# Substitutions in a minibinder against a bacterial DUF488 protein

The target was a bacterial protein containing a DUF488 domain.

Target sequence: MEVVIKRIYSNADAGDGARVLIDRLWPRGVRKEAAEIDLWLKSAAPSPELRTRWHADPAGHEPEHFAAFAAAYREELSQGEARDAVDQLVQLARNSKRLTLLYASRNETTNHAMVLRDAVLQRAAESGAELFSENLA

Starting minibinder, 87 residues: MTLKEFILKKIEKIAKRNNIPFSIEELGDNGNVYFFEFDGFEQLVVDYKVDGKEYSFTYDFSDKAVYKWYDDDYILLESLDLSEFFQ

The predicted pose of the binder on its target:
Amino acid sequence: MEVVIKRIYSNADAGDGARVLIDRLWPRGVRKEAAEIDLWLKSAAPSPELRTRWHADPAGHEPEHFAAFAAAYREELSQGEARDAVDQLVQLARNSKRLTLLYASRNETTNHAMVLRDAVLQRAAESGAELFSENLA
Amino acid sequence: MTLKEFILKKIEKIAKRNNIPFSIEELGDNGNVYFFEFDGFEQLVVDYKVDGKEYSFTYDFSDKAVYKWYDDDYILLESLDLSEFFQ
Repeated sequence: MEVVIKRIYSNADAGDGARVLIDRLWPRGVRKEAAEIDLWLKSAAPSPELRTRWHADPAGHEPEHFAAFAAAYREELSQGEARDAVDQLVQLARNSKRLTLLYASRNETTNHAMVLRDAVLQRAAESGAELFSENLA
Repeated sequence: MTLKEFILKKIEKIAKRNNIPFSIEELGDNGNVYFFEFDGFEQLVVDYKVDGKEYSFTYDFSDKAVYKWYDDDYILLESLDLSEFFQ
């Protein structure tokens, strides 16, 4: 079983497995009938406050600034509703050949989806689930 | 007044506080306002143009918050409780 990230604007593929939207808002320009998502898991997304703080930083995509965002987001994912969301994603990953985490952001190298993917993989490893992280890049 | 009209008036005030161009009176020709629902989550979406530039707001009913879009990304502008409307 694999956990991958993919922009929601990329074509759905039969190999995507469970397709889960992990943004807080429905993506602009995506019709619900065409989205082909299995679940919209808003509680997995960064909190509005954290997102606002990150976007207020004009250097937010710089490596050190993104690392600070990622650390704060990991902290959110360790507790509360966000922790429950990660546990739900682990269950979906166990029950599927692939879990595909869908996001809208144009920046494919510095986005919350990559942080969430790593959190899901780490949580699954801690609970004894076998996930093939090397196949996810 | 309808719920949609109430929220739009609040968004107009929020836009003014944030120096974002927005006019309810001009939406009819330059915008699209609709409710969206998926998986029990509801949102009011406001898409419009001013001088050819695209703008978008979303009110999320579960977060009770107004978001501003820029491209494919969004930020929280302000919390907005609807209790006043339902009095």

The target's site combined hydrophobic side chains (Leu25, Trp26, Trp40, Pro48) with basic ones (Arg24, Arg28, Lys32, Lys42, Arg51, Arg106). The binder faced it with five strands and their loops. All structures and binding outcomes here were computed, not measured.

Each candidate was made from the running best and compared with it. Substituted residues belong to the binder, and their contact partners to the target.

## Phe36Asp, Phe38Lys and Asp71Glu

Both first-strand phenylalanines packed against Trp26 and Lys32, Phe38 also reached Ile37 and Trp40, and loop residue Asp71 touched Arg106. The candidate ranked worse. Asp36 formed a salt bridge with Lys32, but Lys38 and Glu71 only grazed the target. Charged groups probably covered the tryptophans poorly.

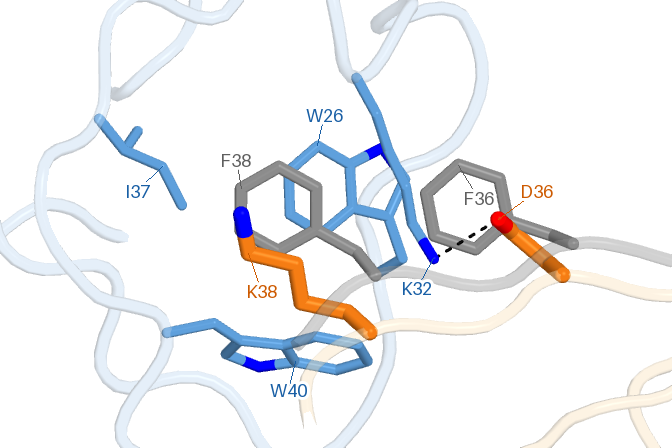
Phe38Lys and Phe36Asp near Trp26, Lys32 and Trp40, with old side chains gray, new ones orange and target residues blue. Each close-up shows one of several predicted models, with close polar atoms joined by dashes; the text counts only contacts that most of the models share.

## Thr58Ile and Ser62Glu

Thr58, in the third strand, rested on Leu25, and loop residue Ser62 hydrogen-bonded to Lys42. Predicted affinity was essentially unchanged, so neither was kept. Glu62 made a salt bridge with Lys42, perhaps offset by Ile58's marginal packing and the contacts lost by binder Gln43.

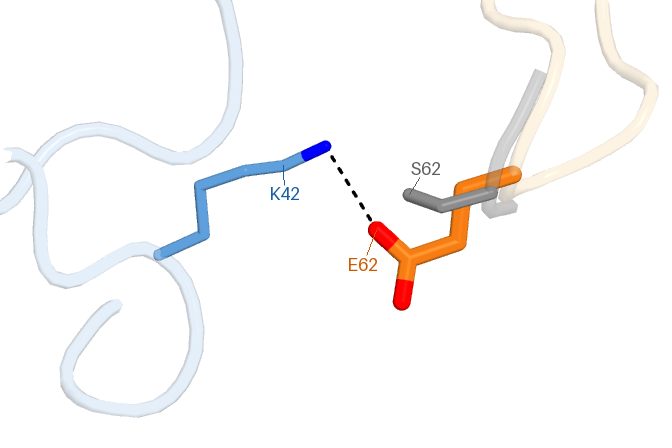
Ser62Glu beside the target's Lys42.

## Phe36Met and Tyr74Met

Phe36 lay against Trp26 and Lys32. Fifth-strand Tyr74 packed on Arg24, Leu25 and Arg51, hydrogen-bonding to both arginines. The modelled interaction got weaker. The methionines preserved the packing, but position 74 lost its hydrogen bonds, a plausible cause.

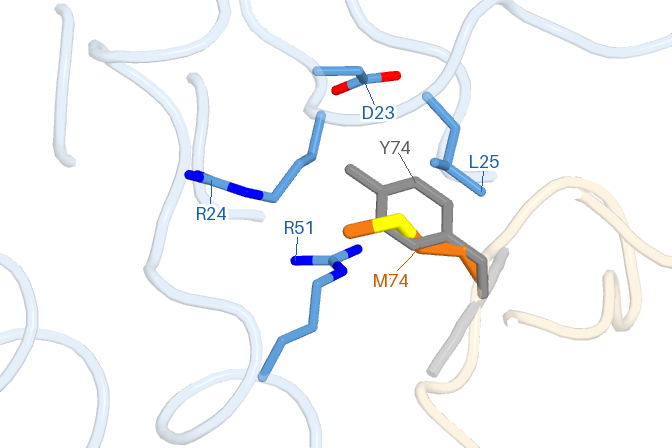
Tyr74Met among Arg24, Leu25 and Arg51.

## Asp60Tyr and Asp72Leu

Third-strand Asp60 formed a salt bridge with Lys42, as loop residue Asp72 did with Arg7 and Arg106. Predicted affinity fell sharply, and the binder could not be placed reliably. Removing two acids from a basic surface may have been responsible.

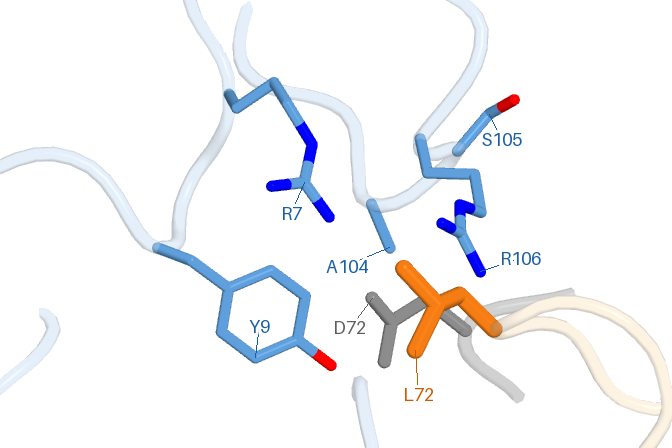
Asp72Leu with Arg7, Tyr9 and Arg106.

## Phe36Ile, Phe41Val and Ile75Val

Phe36 contacted Trp26 and Lys32, second-strand Phe41 contacted Trp40 and Lys42, and fifth-strand Ile75 touched His55. This candidate ranked far better and became the running best.

Ile36 retained Trp26, Val41 retained both partners, and Val75 added Thr52. Binder Asp63 gained a salt bridge with Lys42 and binder Tyr67 a hydrogen bond to Arg24, while binder Asp72 left Arg7. Smaller, β-branched side chains suit strands and may have seated the sheet better, although no single substitution could be credited.

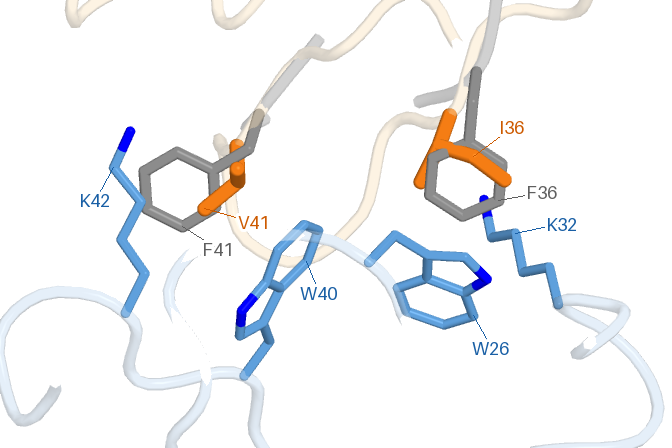
Phe36Ile and Phe41Val against Trp26, Lys32, Trp40 and Lys42.

## Val41Leu, Gln43Trp and Tyr74Asp

Val41 packed on Trp40 and Lys42, and Tyr74 on Arg24, Leu25 and Arg51. Second-strand Gln43 hydrogen-bonded to the backbone of Arg24 and Trp26. The set was predicted to weaken binding greatly, leaving no dependable model of the complex. Crowding by tryptophan or loss of the tyrosine ring could have contributed.

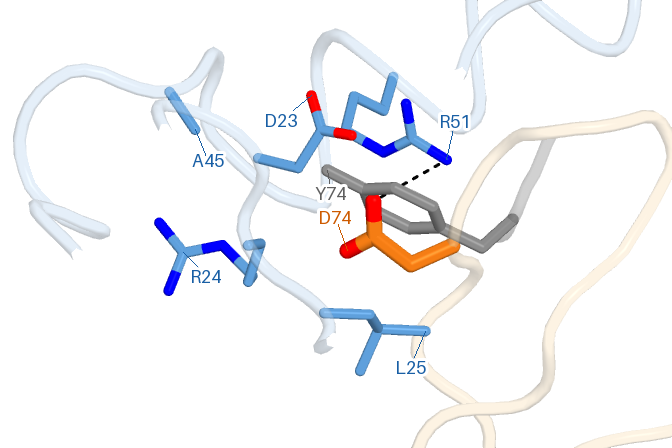
Tyr74Asp near Arg24, Leu25 and Arg51.

## Phe38Val, Gln43Ile and Asp72Thr

Phe38 covered Trp26, Lys32, Ile37 and Trp40. Gln43 hydrogen-bonded to the backbone of Arg24 and Trp26, and Asp72 to that of Arg106. The candidate ranked far worse. Val38 fell short of Ile37, Ile43 could not supply side-chain hydrogen bonds, and Thr72 shifted to Tyr9 and Ala104. Any of these might have mattered.

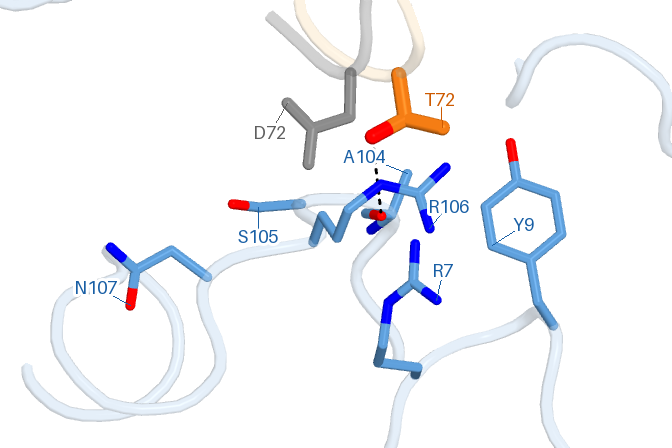
Asp72Thr with Tyr9, Ala104 and Arg106.

## Ser56Leu and Asp72Glu

Third-strand Ser56 touched Arg28, while Asp72 sat against Ser105 and Arg106. Predicted affinity fell. Yet Leu56 still touched Arg28, and Glu72 made a salt bridge with Arg106 and hydrogen bonds to the backbone there and at Asn107. The contacts did not explain the decline.

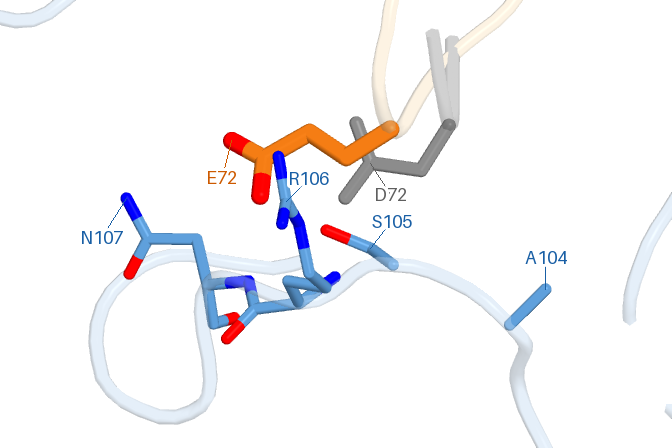
Asp72Glu beside Ser105, Arg106 and Asn107.

## Trp69Leu and Asp72Glu

Fourth-strand Trp69 spanned Leu25 and Arg28, and Asp72 adjoined Ser105 and Arg106. Together the substitutions were predicted to weaken binding. Leu69 kept only Leu25, Glu72 turned toward Arg7, and binder Tyr67 and Tyr74 lost their hydrogen bonds to Arg24. The broad indole may have steadied this region.

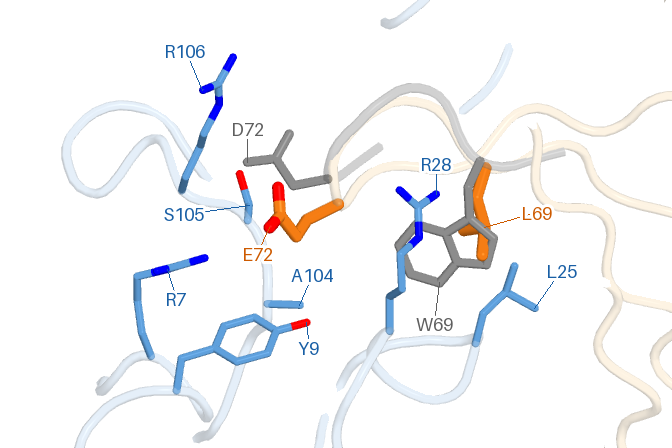
Asp72Glu and Trp69Leu with Arg7, Leu25, Arg28 and Arg106.

## Phe38Met and Asp39Ser

Phe38 occupied the patch around Trp26 and Trp40. In the following loop, Asp39 touched the target's Leu39 and hydrogen-bonded to the Trp40 backbone. The modelled interaction got stronger, and both substitutions were carried forward.

Met38 kept all the phenylalanine's partners, Ser39 retained the hydrogen bond and packed on Trp40, and binder Ile36 now reached Lys32 and Trp40. A flexible hydrophobic chain beside a small polar residue possibly allowed a closer fit.

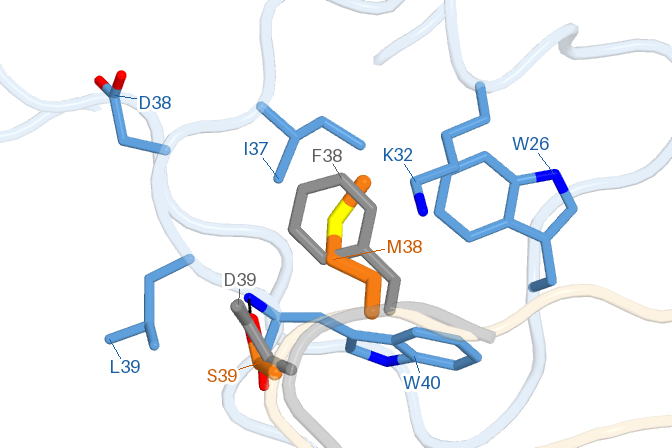
Phe38Met and Asp39Ser around Trp26, Lys32, Ile37 and Trp40.

## Met38Gln and Ser39Glu

Met38 contacted Trp26, Lys32, Ile37 and Trp40, and Ser39 bonded to the Trp40 backbone. Predicted affinity dropped steeply. Gln38 retained only Trp40, and Glu39 had no stable partner. Glutamine resembles methionine in length, so its polarity may have been the problem, along with the lost hydrogen bond.

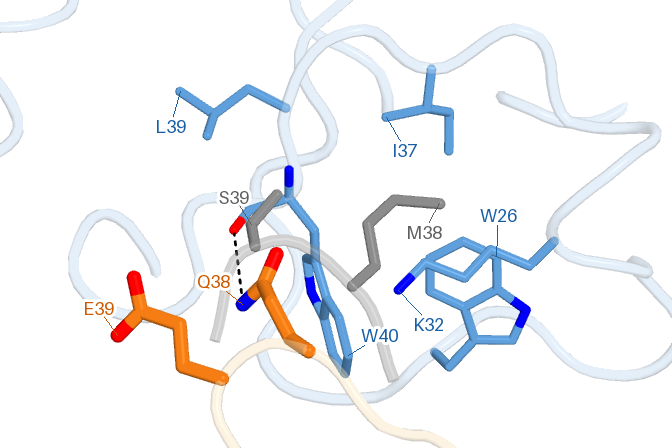
Met38Gln and Ser39Glu near Trp26, Ile37 and Trp40.

## Gln43Asn, Lys53Val and Tyr70Asn

Gln43 bonded to the backbone of Arg24 and Trp26, fourth-strand Tyr70 lay on His55, and third-strand Lys53 had no lasting target contact. The candidate ranked about the same and was set aside. Asn43 kept the Trp26 hydrogen bond, while Val53 and Asn70 made no steady contacts. Tyr70's packing therefore seemed dispensable, unless gains elsewhere masked its loss.

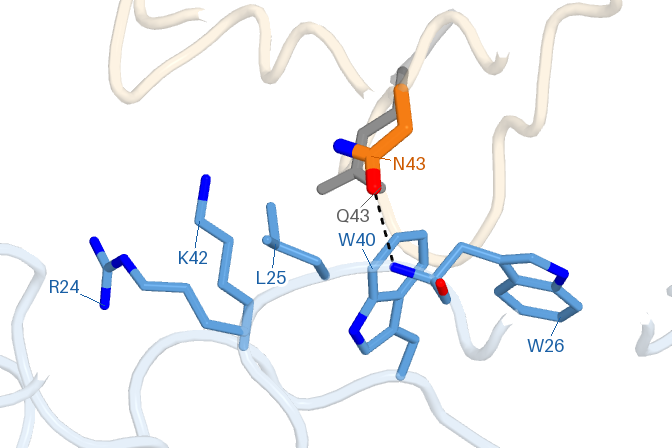
Gln43Asn with Arg24, Leu25 and Trp26.

## Asp63Phe and Tyr74Phe

Loop residue Asp63 formed salt bridges with Arg24 and Lys42, and Tyr74 hydrogen-bonded to the Arg24 backbone. The modelled interaction became much weaker. Phe63 touched only Pro48, and Phe74, lacking the hydroxyl, left Arg24. Losing these polar anchors was the likely cost.

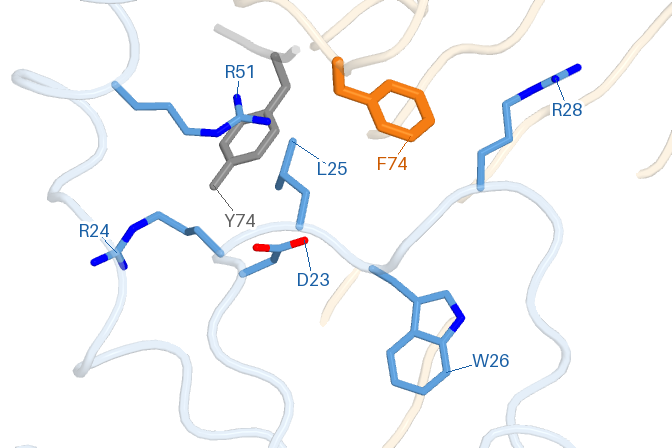
Tyr74Phe among Arg24, Leu25, Arg28 and Arg51.

## Gln43Asp, Asp47Glu and Ser62Thr

Besides its backbone bonds, Gln43 packed on Leu25 and Trp40. Second-strand Asp47 skimmed Arg28, and Ser62 hydrogen-bonded to Lys42. This combination ranked worse. Glu47 and Thr62 made only faint contacts. Asp43 left Arg24 and Leu25 and paired with Lys42, while binder Asp63 lost that salt bridge, suggesting competition between the acids.

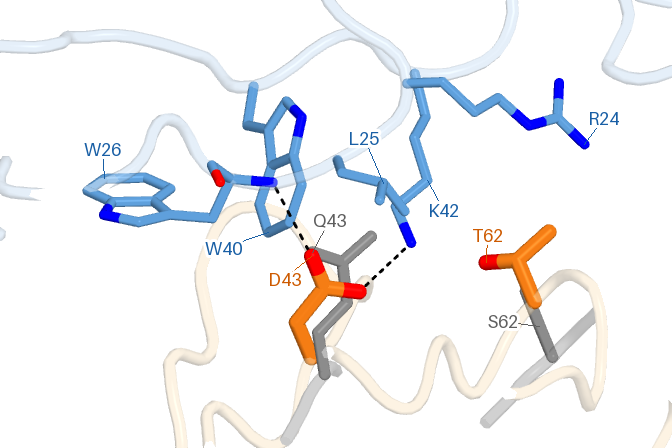
Gln43Asp and Ser62Thr with Arg24, Trp26 and Lys42.

## Tyr34Asn, Asp47Pro and Asp63Val

First-strand Tyr34 brushed Trp26, Asp47 brushed Arg28, and Asp63 paired with Arg24 and Lys42. A large fall in predicted affinity followed. Asn34 and Pro47 had no steady partners, and Val63 touched only Pro48. The missing salt bridges again offered an explanation, although proline may also have distorted its strand.

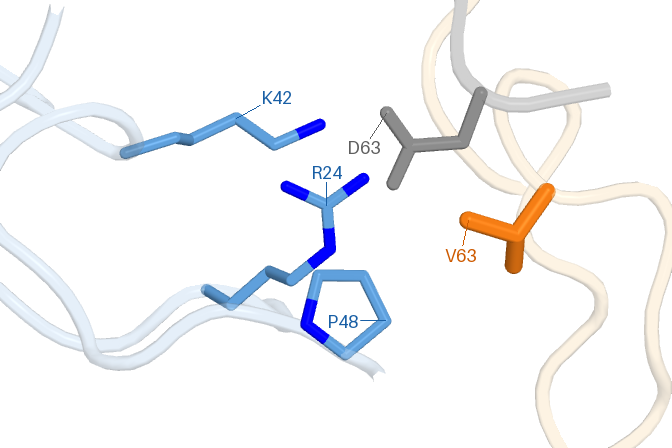
Asp63Val near Arg24, Lys42 and Pro48.

## Ser62Gly and Leu76Ile

Ser62 hydrogen-bonded to Lys42, and fifth-strand Leu76 rested on Pro48. Predicted affinity held level, and the running best was retained. Ile76 still packed on Pro48, whereas Gly62 lost the hydrogen bond, which apparently contributed little.

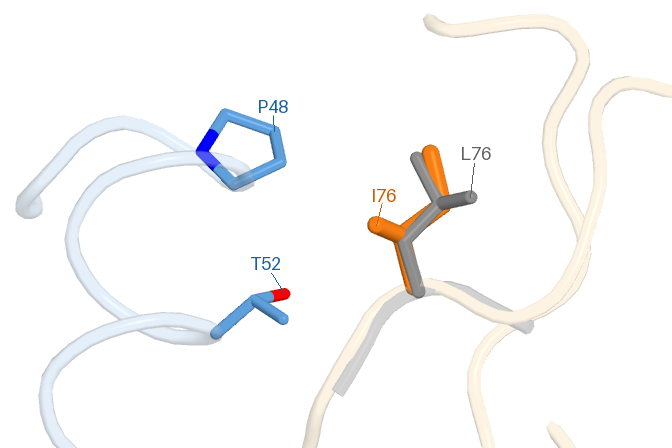
Leu76Ile beside Pro48 and Thr52.

## What the predictions favor

The best design overall carried Phe36Ile, Phe38Met, Asp39Ser, Phe41Val and Ile75Val. It ranked far better than the start, with a confidently predicted interface.

Final sequence: MTLKEFILKKIEKIAKRNNIPFSIEELGDNGNVYFIEMSGVEQLVVDYKVDGKEYSFTYDFSDKAVYKWYDDDYVLLESLDLSEFFQ

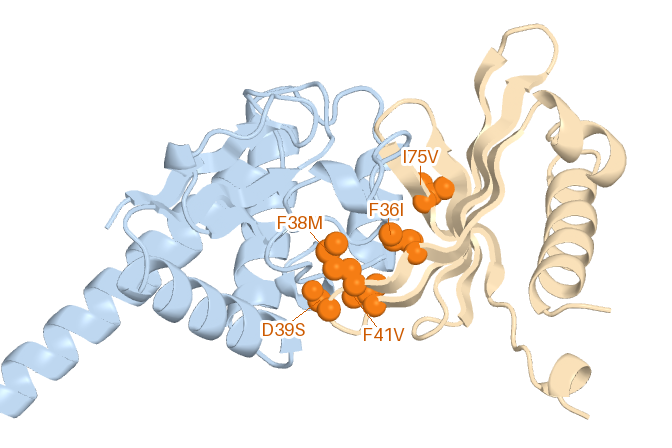
The final complex, with the target pale blue, the binder pale orange and side chains differing from the start as orange spheres.

Because substitutions came in groups, the preferences at single positions are inferences. Over the target's Trp26 and Trp40, the predictions favored nonaromatic hydrophobic side chains: binder Ile36, the longer Met38 and Val41, with small, polar Ser39 bonding to the backbone. Binder Val75 suited Thr52 and His55. Around the target's Arg24 and Leu25, they favored a neutral amide at binder position 43, Trp69, and Tyr74 with its hydroxyl. Binder aspartates 60, 63 and 72 complemented the basic patches at Lys42, Arg24 and Arg106, while positions 62, 70 and 76 appeared more tolerant.

The changes to avoid were polar or short side chains at binder position 38, hydrophobic or acidic ones at 43, any tested replacement of Tyr74, and removal of those aspartates. Even glutamate at 72 appeared only in candidates that ranked worse, and a new salt bridge was no guarantee of higher predicted affinity.